Designing a minibinder for the phosphatase PtpB

A site that mixes nonpolar side chains, loop backbone and charged groups poses a chemical problem: a binder must displace water from it while compensating the polar groups it covers. The site here lies on PtpB, a low molecular weight protein-tyrosine-phosphatase from Bacillota, and the binder is a helical protein of 74 residues.

Target sequence: MDADDTARAPMAKAILQSKELPWPMEIGSRGLVVLFPQPVNQKVEAVLARNGLSAKDHTTTPLTAEDINDDTLLLVMEDSQREKIREDFPDAPHLQTIAGFLRLAGDIPALYGEPLTEYGKCYEALEFLIEGVLARLKEEEEQ

Starting binder: MNPGSSEFIDSMLRMLGPENRERIHRIFVRSDEAYRALMRFLERLEADADPEDRRVIRELIREYREEYRRVRRR

In silico complex, binder last:
């Protein structure tokens, strides 16, 4: 989940969909402010293509109350986004930053206006964080 | 080295730094896939880092590799 669902969120979605999951789950991405359906950022698609992935079919999707429930883990890019969602949905049961889910500190930096090299670094950061998310999910299943 | 690159690297080094050592060991070192992803990421950061940050990153790489080997001896 990200501010507008054009960059970090669809990049993370594509990466997670490429991984072996510990159980069947639905994977999606959402934006806090989505006025019109839009395709993924072109630099995101370029980085995904270099890694054998794609988000060409992606269109931006707004976060709605239907997405916030006991069966959905909502992972966000920045702590400020988590706080904004908490203001609108005080009782959201499973809302964390990606780093916070791993009990680490920090935000995933925004990409707006950045060059392609920064998109590449973001991809690699998201890939390692997603492997951490999967590792934690597997650990929890074994308990 | 670019100042923007240094800012990204500084953020990541705080996330992966010594304050979070035990959590990183638990989550990333005990899974082969997570360990490999962490090491690839650290090696990428090392390639782009200033000399000062490069030294810090090399120490992190060595620490996590040693823990990985320790866990696998069991």
């Amino acid at each position: 989940m990200d501010a507008d669902d054009t960059a970090r969120a669809p990049m993370a979605k594509a990466i997670l969909q490429s991984k072996e999951l510990p159980w069947p789950m639905e994977i999606g991405s959402r934006g806090l402010v989505v006025l019109f359906p839009q395709p993924v950022n072109q630099k995101v698609e370029a980085v995904l293509a270099r890694n054998g992935l794609s988000a060409k079919d992606h269109t931006t999707t707004p976060l709605t109350a239907e997405d916030i429930n006991d069966d959905t883990l909502l992972l966000v890019m920045e702590d400020s986004q988590r706080e904004k969602i908490r203001e609108d949905f005080p009782d959201a049961p499973h809302l964390q930053t990606i780093a916070g889910f791993l009990r680490l500190a920090g935000d995933i930096p925004a990409l707006y206006g950045e060059p392609l090299t920064e998109y590449g670094k973001c991809y690699e950061a998201l890939e390692f964080l997603i492997e951490g998310v999967l590792a934690r999910l597997k650990e929890e299943e074994e308990q | 080295m670019n100042p923007g690159s240094s800012e990204f690297i500084d953020s990541m080094l705080r996330m992966l730094g010594p304050e979070n050592r035990e959590r990183i060991h638990r989550i990333f070192v005990r899974s082969d896939e997570a360990y490999r992803a962490l090491m690839r990421f650290l090696e990428r950061l090392e390639a782009d880092a200033d000399p000062e940050d490069r030294r810090v990153i090399r120490e992190l790489i060595r620490e996590y590799r040693e823990e990985y080997r320790r866990v696998r001896r069991r």

Every structure and outcome below comes from computation, and none from measurement. Each step mutates the baseline, the best design so far, and is compared with it. Mutations always belong to the binder, and residues numbered 99 or higher to the target.

Step 1. S5A+F8E+A37T+F41P alters Ser5, hydrogen-bonded to target Lys121; Phe8, against Pro109 and Lys121; Ala37, against Phe128 and Glu131; and Phe41, across Glu124, Ala125 and Phe128. When you put these mutations into the binder, predicted affinity falls sharply. No reliable bound structure emerges. Two aromatic rings are gone and proline may distort helix 3, but these effects cannot be separated.

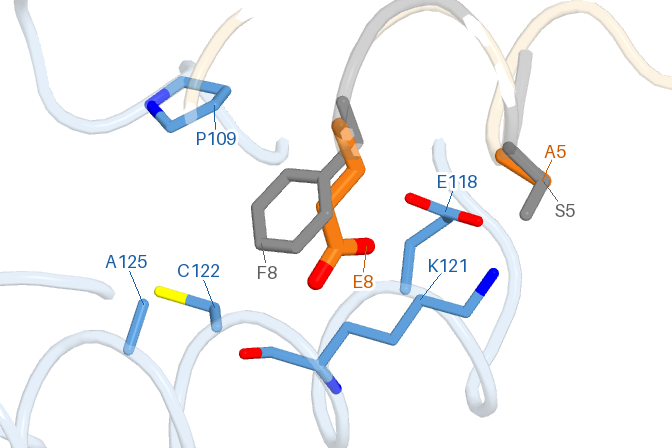
F8E and S5A near Pro109, Lys121 and Ala125, with old side chains gray, new ones orange and target residues blue. Here and below, any dashes link polar atoms that lie close in one sampled model; only those that persist from model to model count as bonds in the text.

Step 2. F8L+M15Q+F41Y+R44E replaces the same two phenylalanines, along with Met15, which lies on target Leu104 and Gly106, and Arg44, which forms a salt bridge with Glu124. The predicted effect on binding, judged against the baseline, is a reduction. The binder's placement is uncertain, although Glu44 would plausibly repel the target's Glu124.

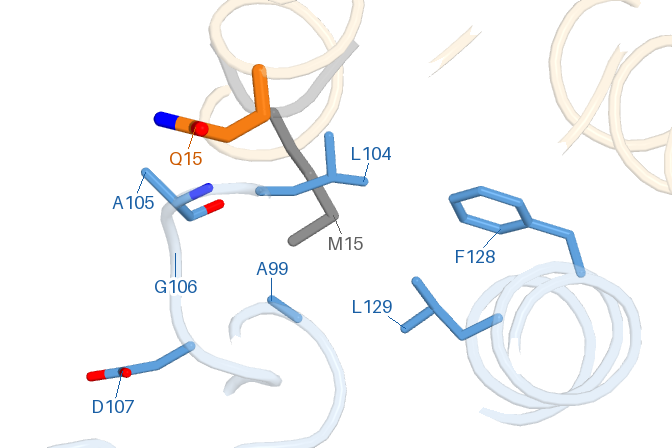
M15Q, overlaid on the baseline pose, near target Leu104, Gly106 and Leu129.

Step 3. F8Q+N20V+R26S+F41I again changes both rings, plus Asn20, which touches target Leu104, and Arg26, which grazes Glu139. The set is likely, relative to the baseline, strongly detrimental to binding. The new contacts cannot be read with confidence. Isoleucine is still nonpolar, but may cover the target helix less well than a flat ring.

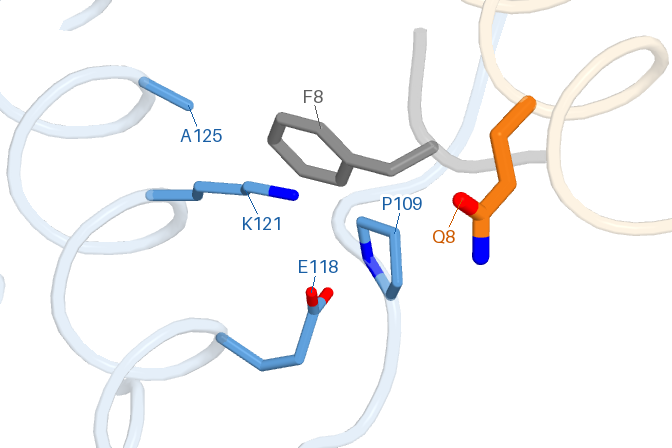
F8Q, overlaid on the baseline pose, near target Pro109, Lys121 and Ala125.

Step 4. In R14K+E33P+A47E+V71R, Glu33 sits near the like charge of target Glu131, and the other residues make no lasting contact. With these mutations in place, predicted affinity holds, and the baseline is retained. Pro33 only brushes Glu131, and removing the apparent repulsion brings no evident gain.

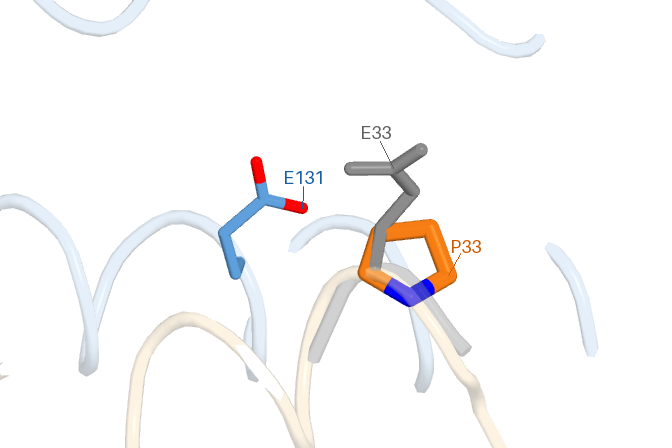
E33P beside target Glu131.

Step 5. F8M+L16R+A37M+L38Y changes Phe8 together with Leu16, Ala37 and Leu38, which surround target Phe128. The computed effect on binding is a large reduction. No dependable complex results. A charge and added bulk may spoil the nonpolar enclosure of Phe128, though losing Phe8 could also contribute.

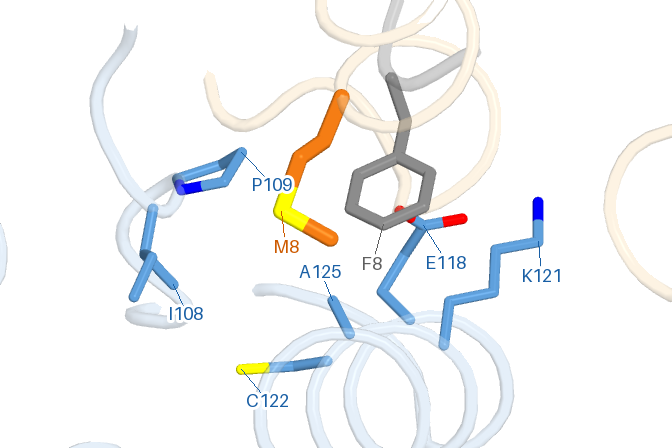
F8M, overlaid on the baseline pose, near target Pro109, Lys121 and Cys122.

Step 6. R14E+L16I+E33P+D48A revisits the noncontacting Arg14, Leu16 on target Phe128 and Glu33 near Glu131, and adds Asp48, which scarcely reaches Lys121. The combination is likely neutral for binding and is not adopted. Ile16 still meets Phe128, and binder Met15 gains contact with Leu129. Position 16 apparently accepts either aliphatic isomer.

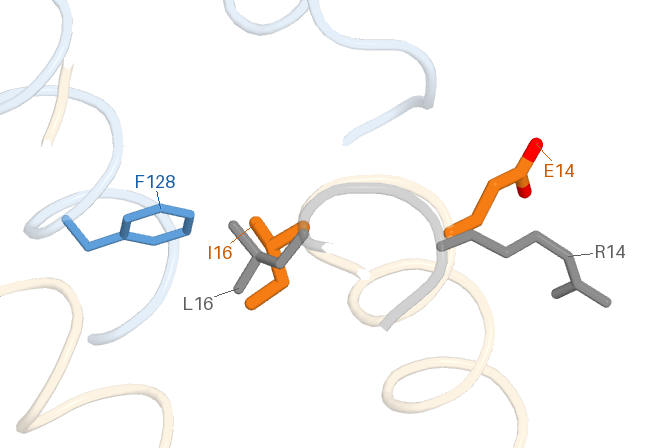
L16I and R14E, shown with target Phe128.

Step 7. F8Y+L16Y+E33W+R44G acts on Phe8 at target Pro109 and Lys121, Leu16 at Phe128, Glu33 near Glu131 and Arg44 at Glu124. When you make these substitutions, expected affinity drops steeply. The binding geometry is unresolved. Glycine cannot form the salt bridge, and the larger aromatics may crowd the interface.

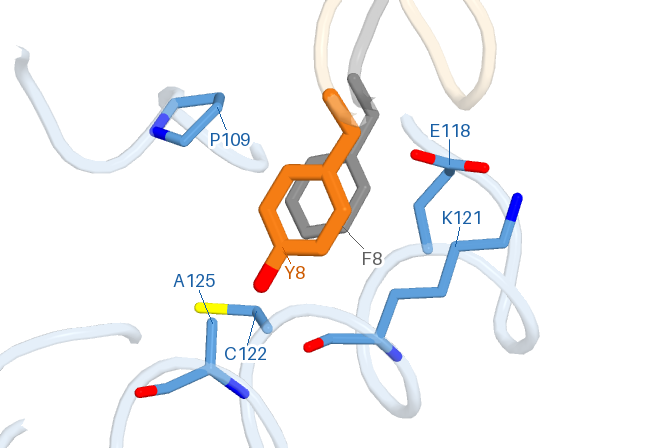
F8Y, overlaid on the baseline pose, near target Pro109, Lys121 and Cys122.

Step 8. S5N+L16I+N20S+D48E replaces Ser5, hydrogen-bonded to target Lys121; Leu16, on Phe128; Asn20, on Leu104; and Asp48, at the fringe of Lys121. The predicted effect on binding is an improvement, and this design becomes the baseline. Glu48 lies against Lys121 and forms a salt bridge, while Asn5 loses the hydrogen bond. Ile16 stays on Phe128, Ser20 only skims Leu104, and binder Phe8 and Met15 broaden their contacts. Glutamate's extra methylene may help it lie along the lysine, but its contribution is not isolated.

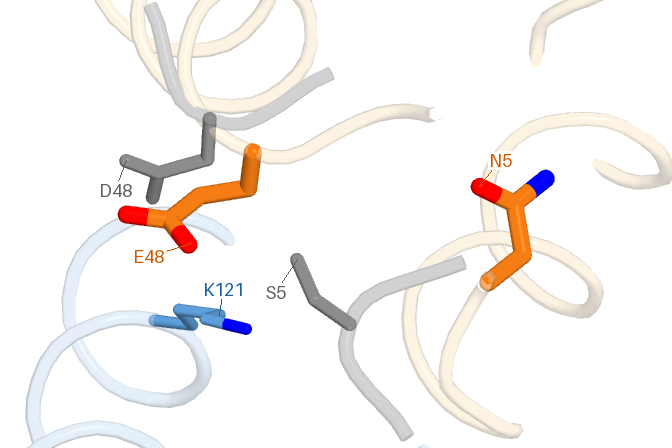
D48E and S5N around target Lys121.

Step 9. F8D+M15W+F41P+E48D changes the salt-bridging Glu48, Phe41 on the target helix, Phe8, now also touching Cys122 and Ala125, and Met15, spanning Ala99, Leu104 to Gly106, and Leu129. These mutations are likely very detrimental to binding. The model finds no convincing placement. A carboxylate in place of a ring, a bulky indole and a proline within a helix are all plausible causes.

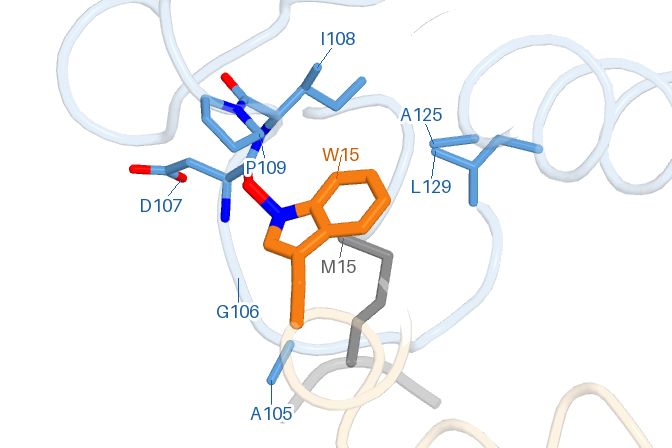
M15W near the target loop from Ala105 to Pro109, with Ala125 and Leu129.

Step 10. I24Y+S31F+L38N+F41W alters Ile24 on target Leu104, Ser31 at the edge of Ala135, and Leu38 and Phe41, both against Phe128. When you introduce this set, modelled affinity falls a long way. No trustworthy contacts are available, but asparagine is probably a poor partner for Phe128, and the enlarged side chains may not fit.

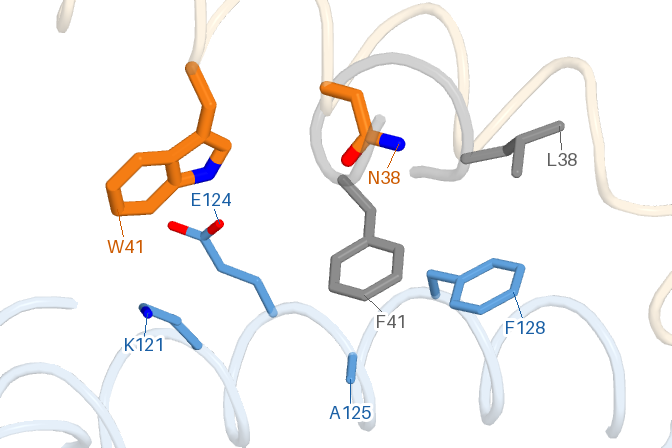
F41W and L38N, overlaid on the baseline pose, near target Glu124, Ala125 and Phe128.

Step 11. M12E+R26K+F28W+A37L changes Met12, lightly touching target Asp107, Pro109 and Ala125; Arg26, near Arg103; Phe28, on Leu102, Phe128 and Gly132; and Ala37, on Phe128 and Glu131. The expected effect on binding is a severe reduction. The complex is poorly defined. Glu12 may repel Asp107, and tryptophan and leucine may push the partners apart.

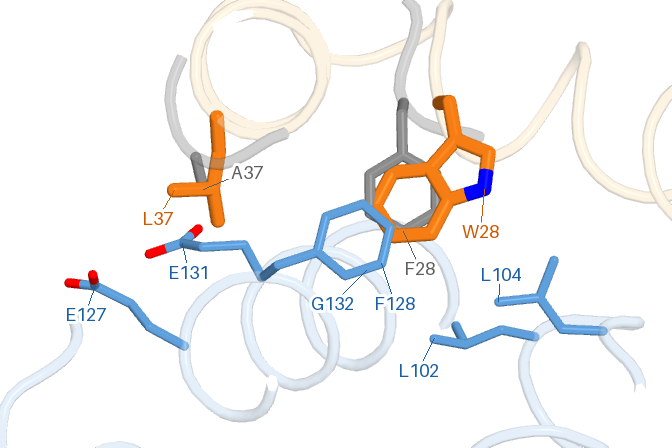
F28W and A37L near target Leu102, Phe128, Glu131 and Gly132.

Step 12. I9T+F28Y+V29A+E46A changes that same Phe28 and three residues with no stable target contact. The set is likely beneficial for binding, and all four mutations enter the baseline. Tyr28 leaves target Leu102, stays on Phe128 and Gly132, and hydrogen-bonds to the Phe128 backbone. Further hydrogen bonds join binder Thr9 to Lys121, Ser6 to Glu118 and Ser11 to the Asp107 backbone. Together these may outweigh the packing that binder Arg23 and Ile24 lose on Leu104.

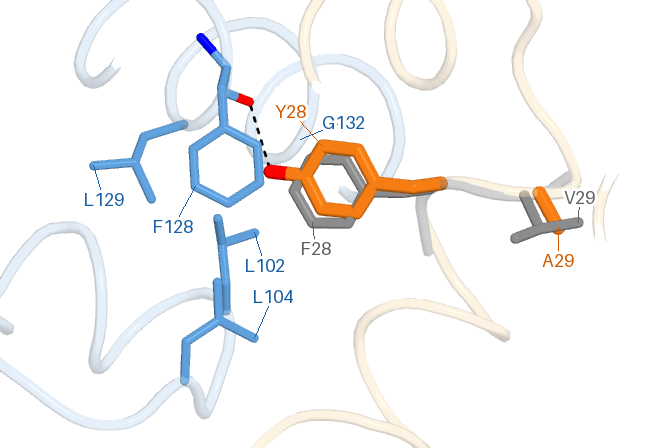
F28Y and V29A near target Leu102, Phe128 and Gly132.

Step 13. Y35F+V56D+I57V+R73A affects residues in helices 3 and 4 that do not consistently touch the target. When you put them into the binder, predicted affinity is about unchanged, so the baseline stands. The replacements also make no steady contact, which probably explains the tolerance, although binder Met15 slips off Gly106.

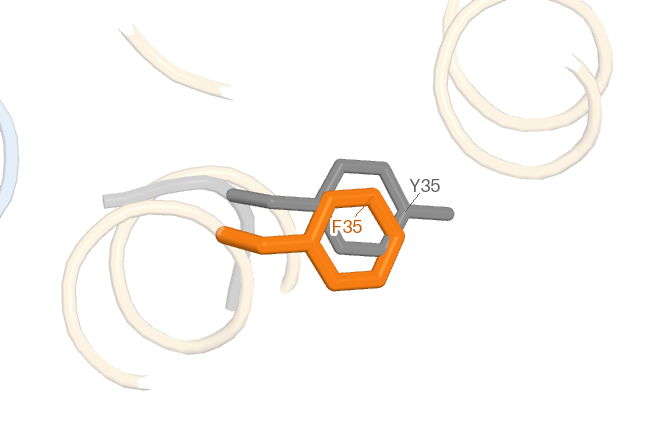
Y35F, with no target residue close enough to draw.

Step 14. M15L+Y28M+E33Y+F41Q replaces Met15 along the target loop from Leu104 to Asp107, Tyr28 and Phe41 at Phe128, and Glu33, now just grazing Glu131. The computed effect on binding, against the baseline, is a large reduction. No credible bound arrangement appears. Losing two rings and a backbone hydrogen bond around Phe128 is a reasonable explanation.

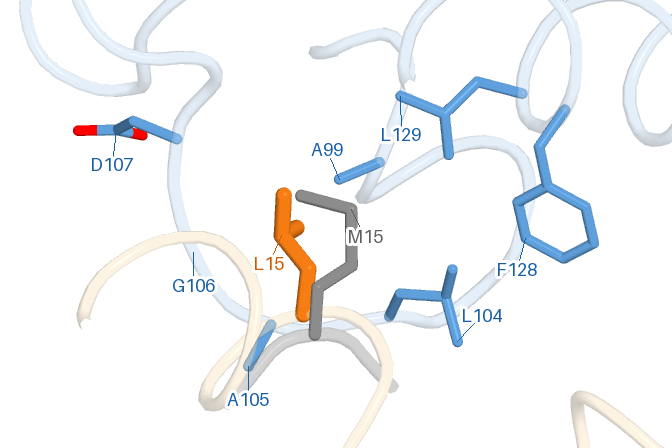
M15L near target Ala99, Leu104, Gly106 and Leu129.

Step 15. M15L+Y28F+E33D+A37R returns to Met15, Tyr28 and Glu33, and adds Ala37, which rests on target Glu127 and Glu131. The combination is likely detrimental to binding. Leu15 gives up Ala105 and Asp107, Phe28 lacks the hydroxyl for the backbone bond, and the hydrogen bonds from binder Ser6, Thr9 and Ser11 disappear. Asp33 sits near the like-charged Glu131, while Arg37 pairs with Glu127 but approaches target Lys19. The new salt bridge apparently cannot repay these costs.

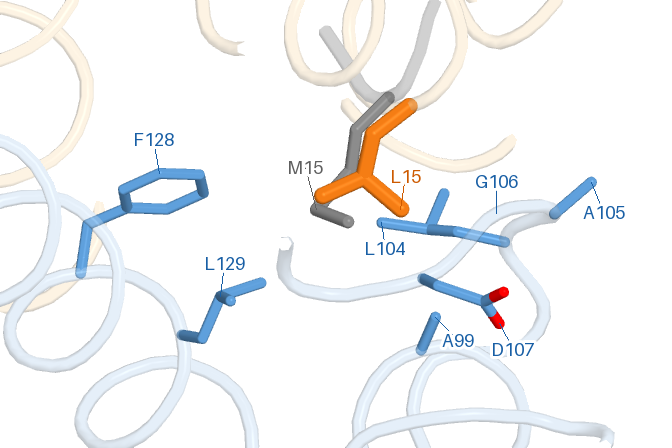
M15L with target Ala99, Leu104 to Asp107, and Leu129.

Step 16. F8L+M15L+S20N+A37R changes Met15 and Ala37 again, with Phe8, between target Pro109 and Ala125, and Ser20, now touching Leu104 and hydrogen-bonded to the Ala105 backbone. With this set in the binder, predicted affinity falls sharply. Asn20 preserves its contacts, but Leu8 trades Ala125 for Glu118, and Leu15 retains only Gly106. Arg37 again pairs with Glu127 near target Lys19, while binder Arg40 and Arg44 lose their salt bridges to Glu127 and Glu124. Poorer packing of helix 1 and disturbed charge pairing probably both contribute.

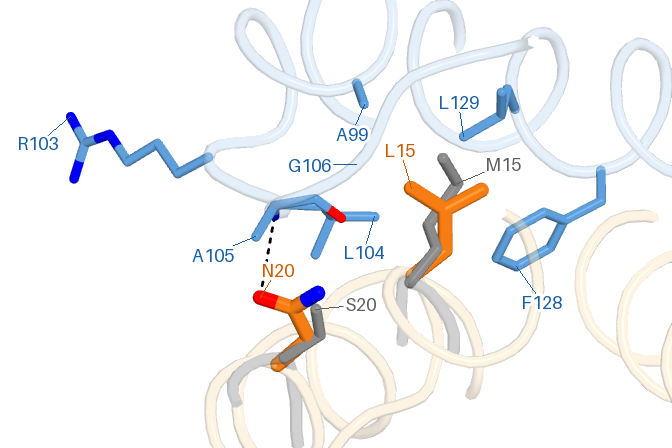
M15L and S20N near target Leu104, Ala105 and Gly106.

Step 17. F8W+I27V+R44K+E48D alters Phe8 in the same niche; Ile27, on target Leu102 and Gly132; Arg44, bonded to Glu124 and the Thr117 backbone; and Glu48, paired with Lys121. The modelled effect on binding is a reduction. Trp8 adds Ile108 and Asp48 keeps the salt bridge, but Val27 loses Leu102, Lys44 merely touches Glu124, and binder Ser6 and Thr9 lose their hydrogen bonds. Shorter reach at positions 27 and 44 may be responsible, or the indole may displace helix 1.

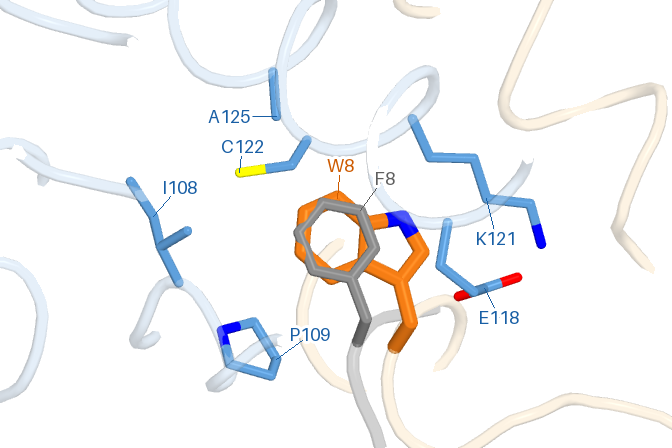
F8W among target Ile108, Pro109, Lys121, Cys122 and Ala125.

Step 18. R74Q replaces the binder's C-terminal arginine, which has no persistent contact with the target. This mutation is likely, relative to the baseline, beneficial for binding, and it is carried forward. Gln74 makes no steady contact either, so the contacts do not explain the gain.

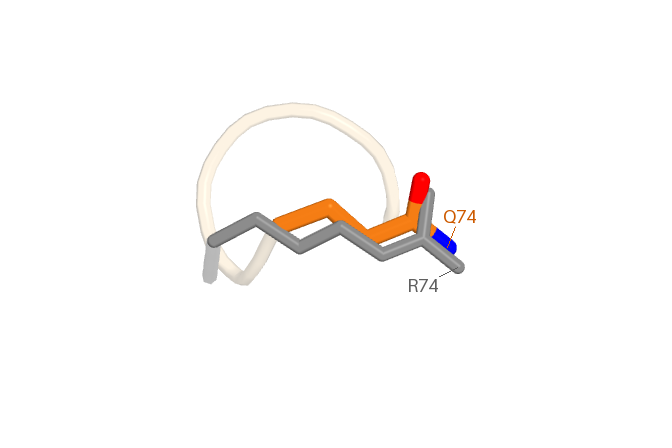
R74Q, with no target residue near enough to show.

The best design combines S5N+L16I+N20S+D48E, I9T+F28Y+V29A+E46A and R74Q. Its interface is modelled with confidence, and it is predicted to bind far better than the starting design.

Final binder: MNPGNSEFTDSMLRMIGPESRERIHRIYARSDEAYRALMRFLERLAAEADPEDRRVIRELIREYREEYRRVRRQ

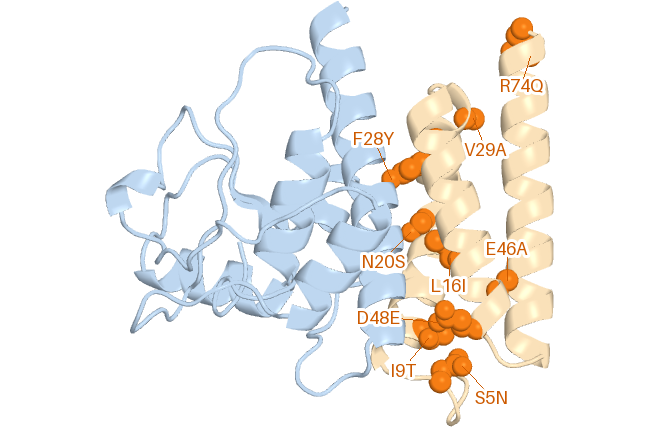
The final complex, with the target pale blue, the binder pale orange and side chains that differ from the start as orange spheres.

The predictions favor a closely fitted nonpolar center. Binder Ile16, Tyr28, Leu38 and Phe41 surround target Phe128, with a small alanine at position 37 and Ile27 reaching Leu102 and Gly132. Phe8 supplies a plain aromatic ring between target Pro109 and Lys121, and the flexible Met15 follows the loop from Leu104 to Asp107. Every set that replaces Phe8, Met15, Ala37, Phe41 or Arg44 fares worse, although none of these residues is tested alone.

Around that center, the predictions favor hydroxyl groups and complementary charges. Binder Ser11, Ser20 and Tyr28 hydrogen-bond to the target backbone, Thr9 and Glu48 engage Lys121, Arg40 pairs with Glu127, and Arg44 lies against Glu124. The computed results argue against new charges or much larger side chains in the center, proline at position 41, and gaining a salt bridge at the expense of existing packing and hydrogen bonds.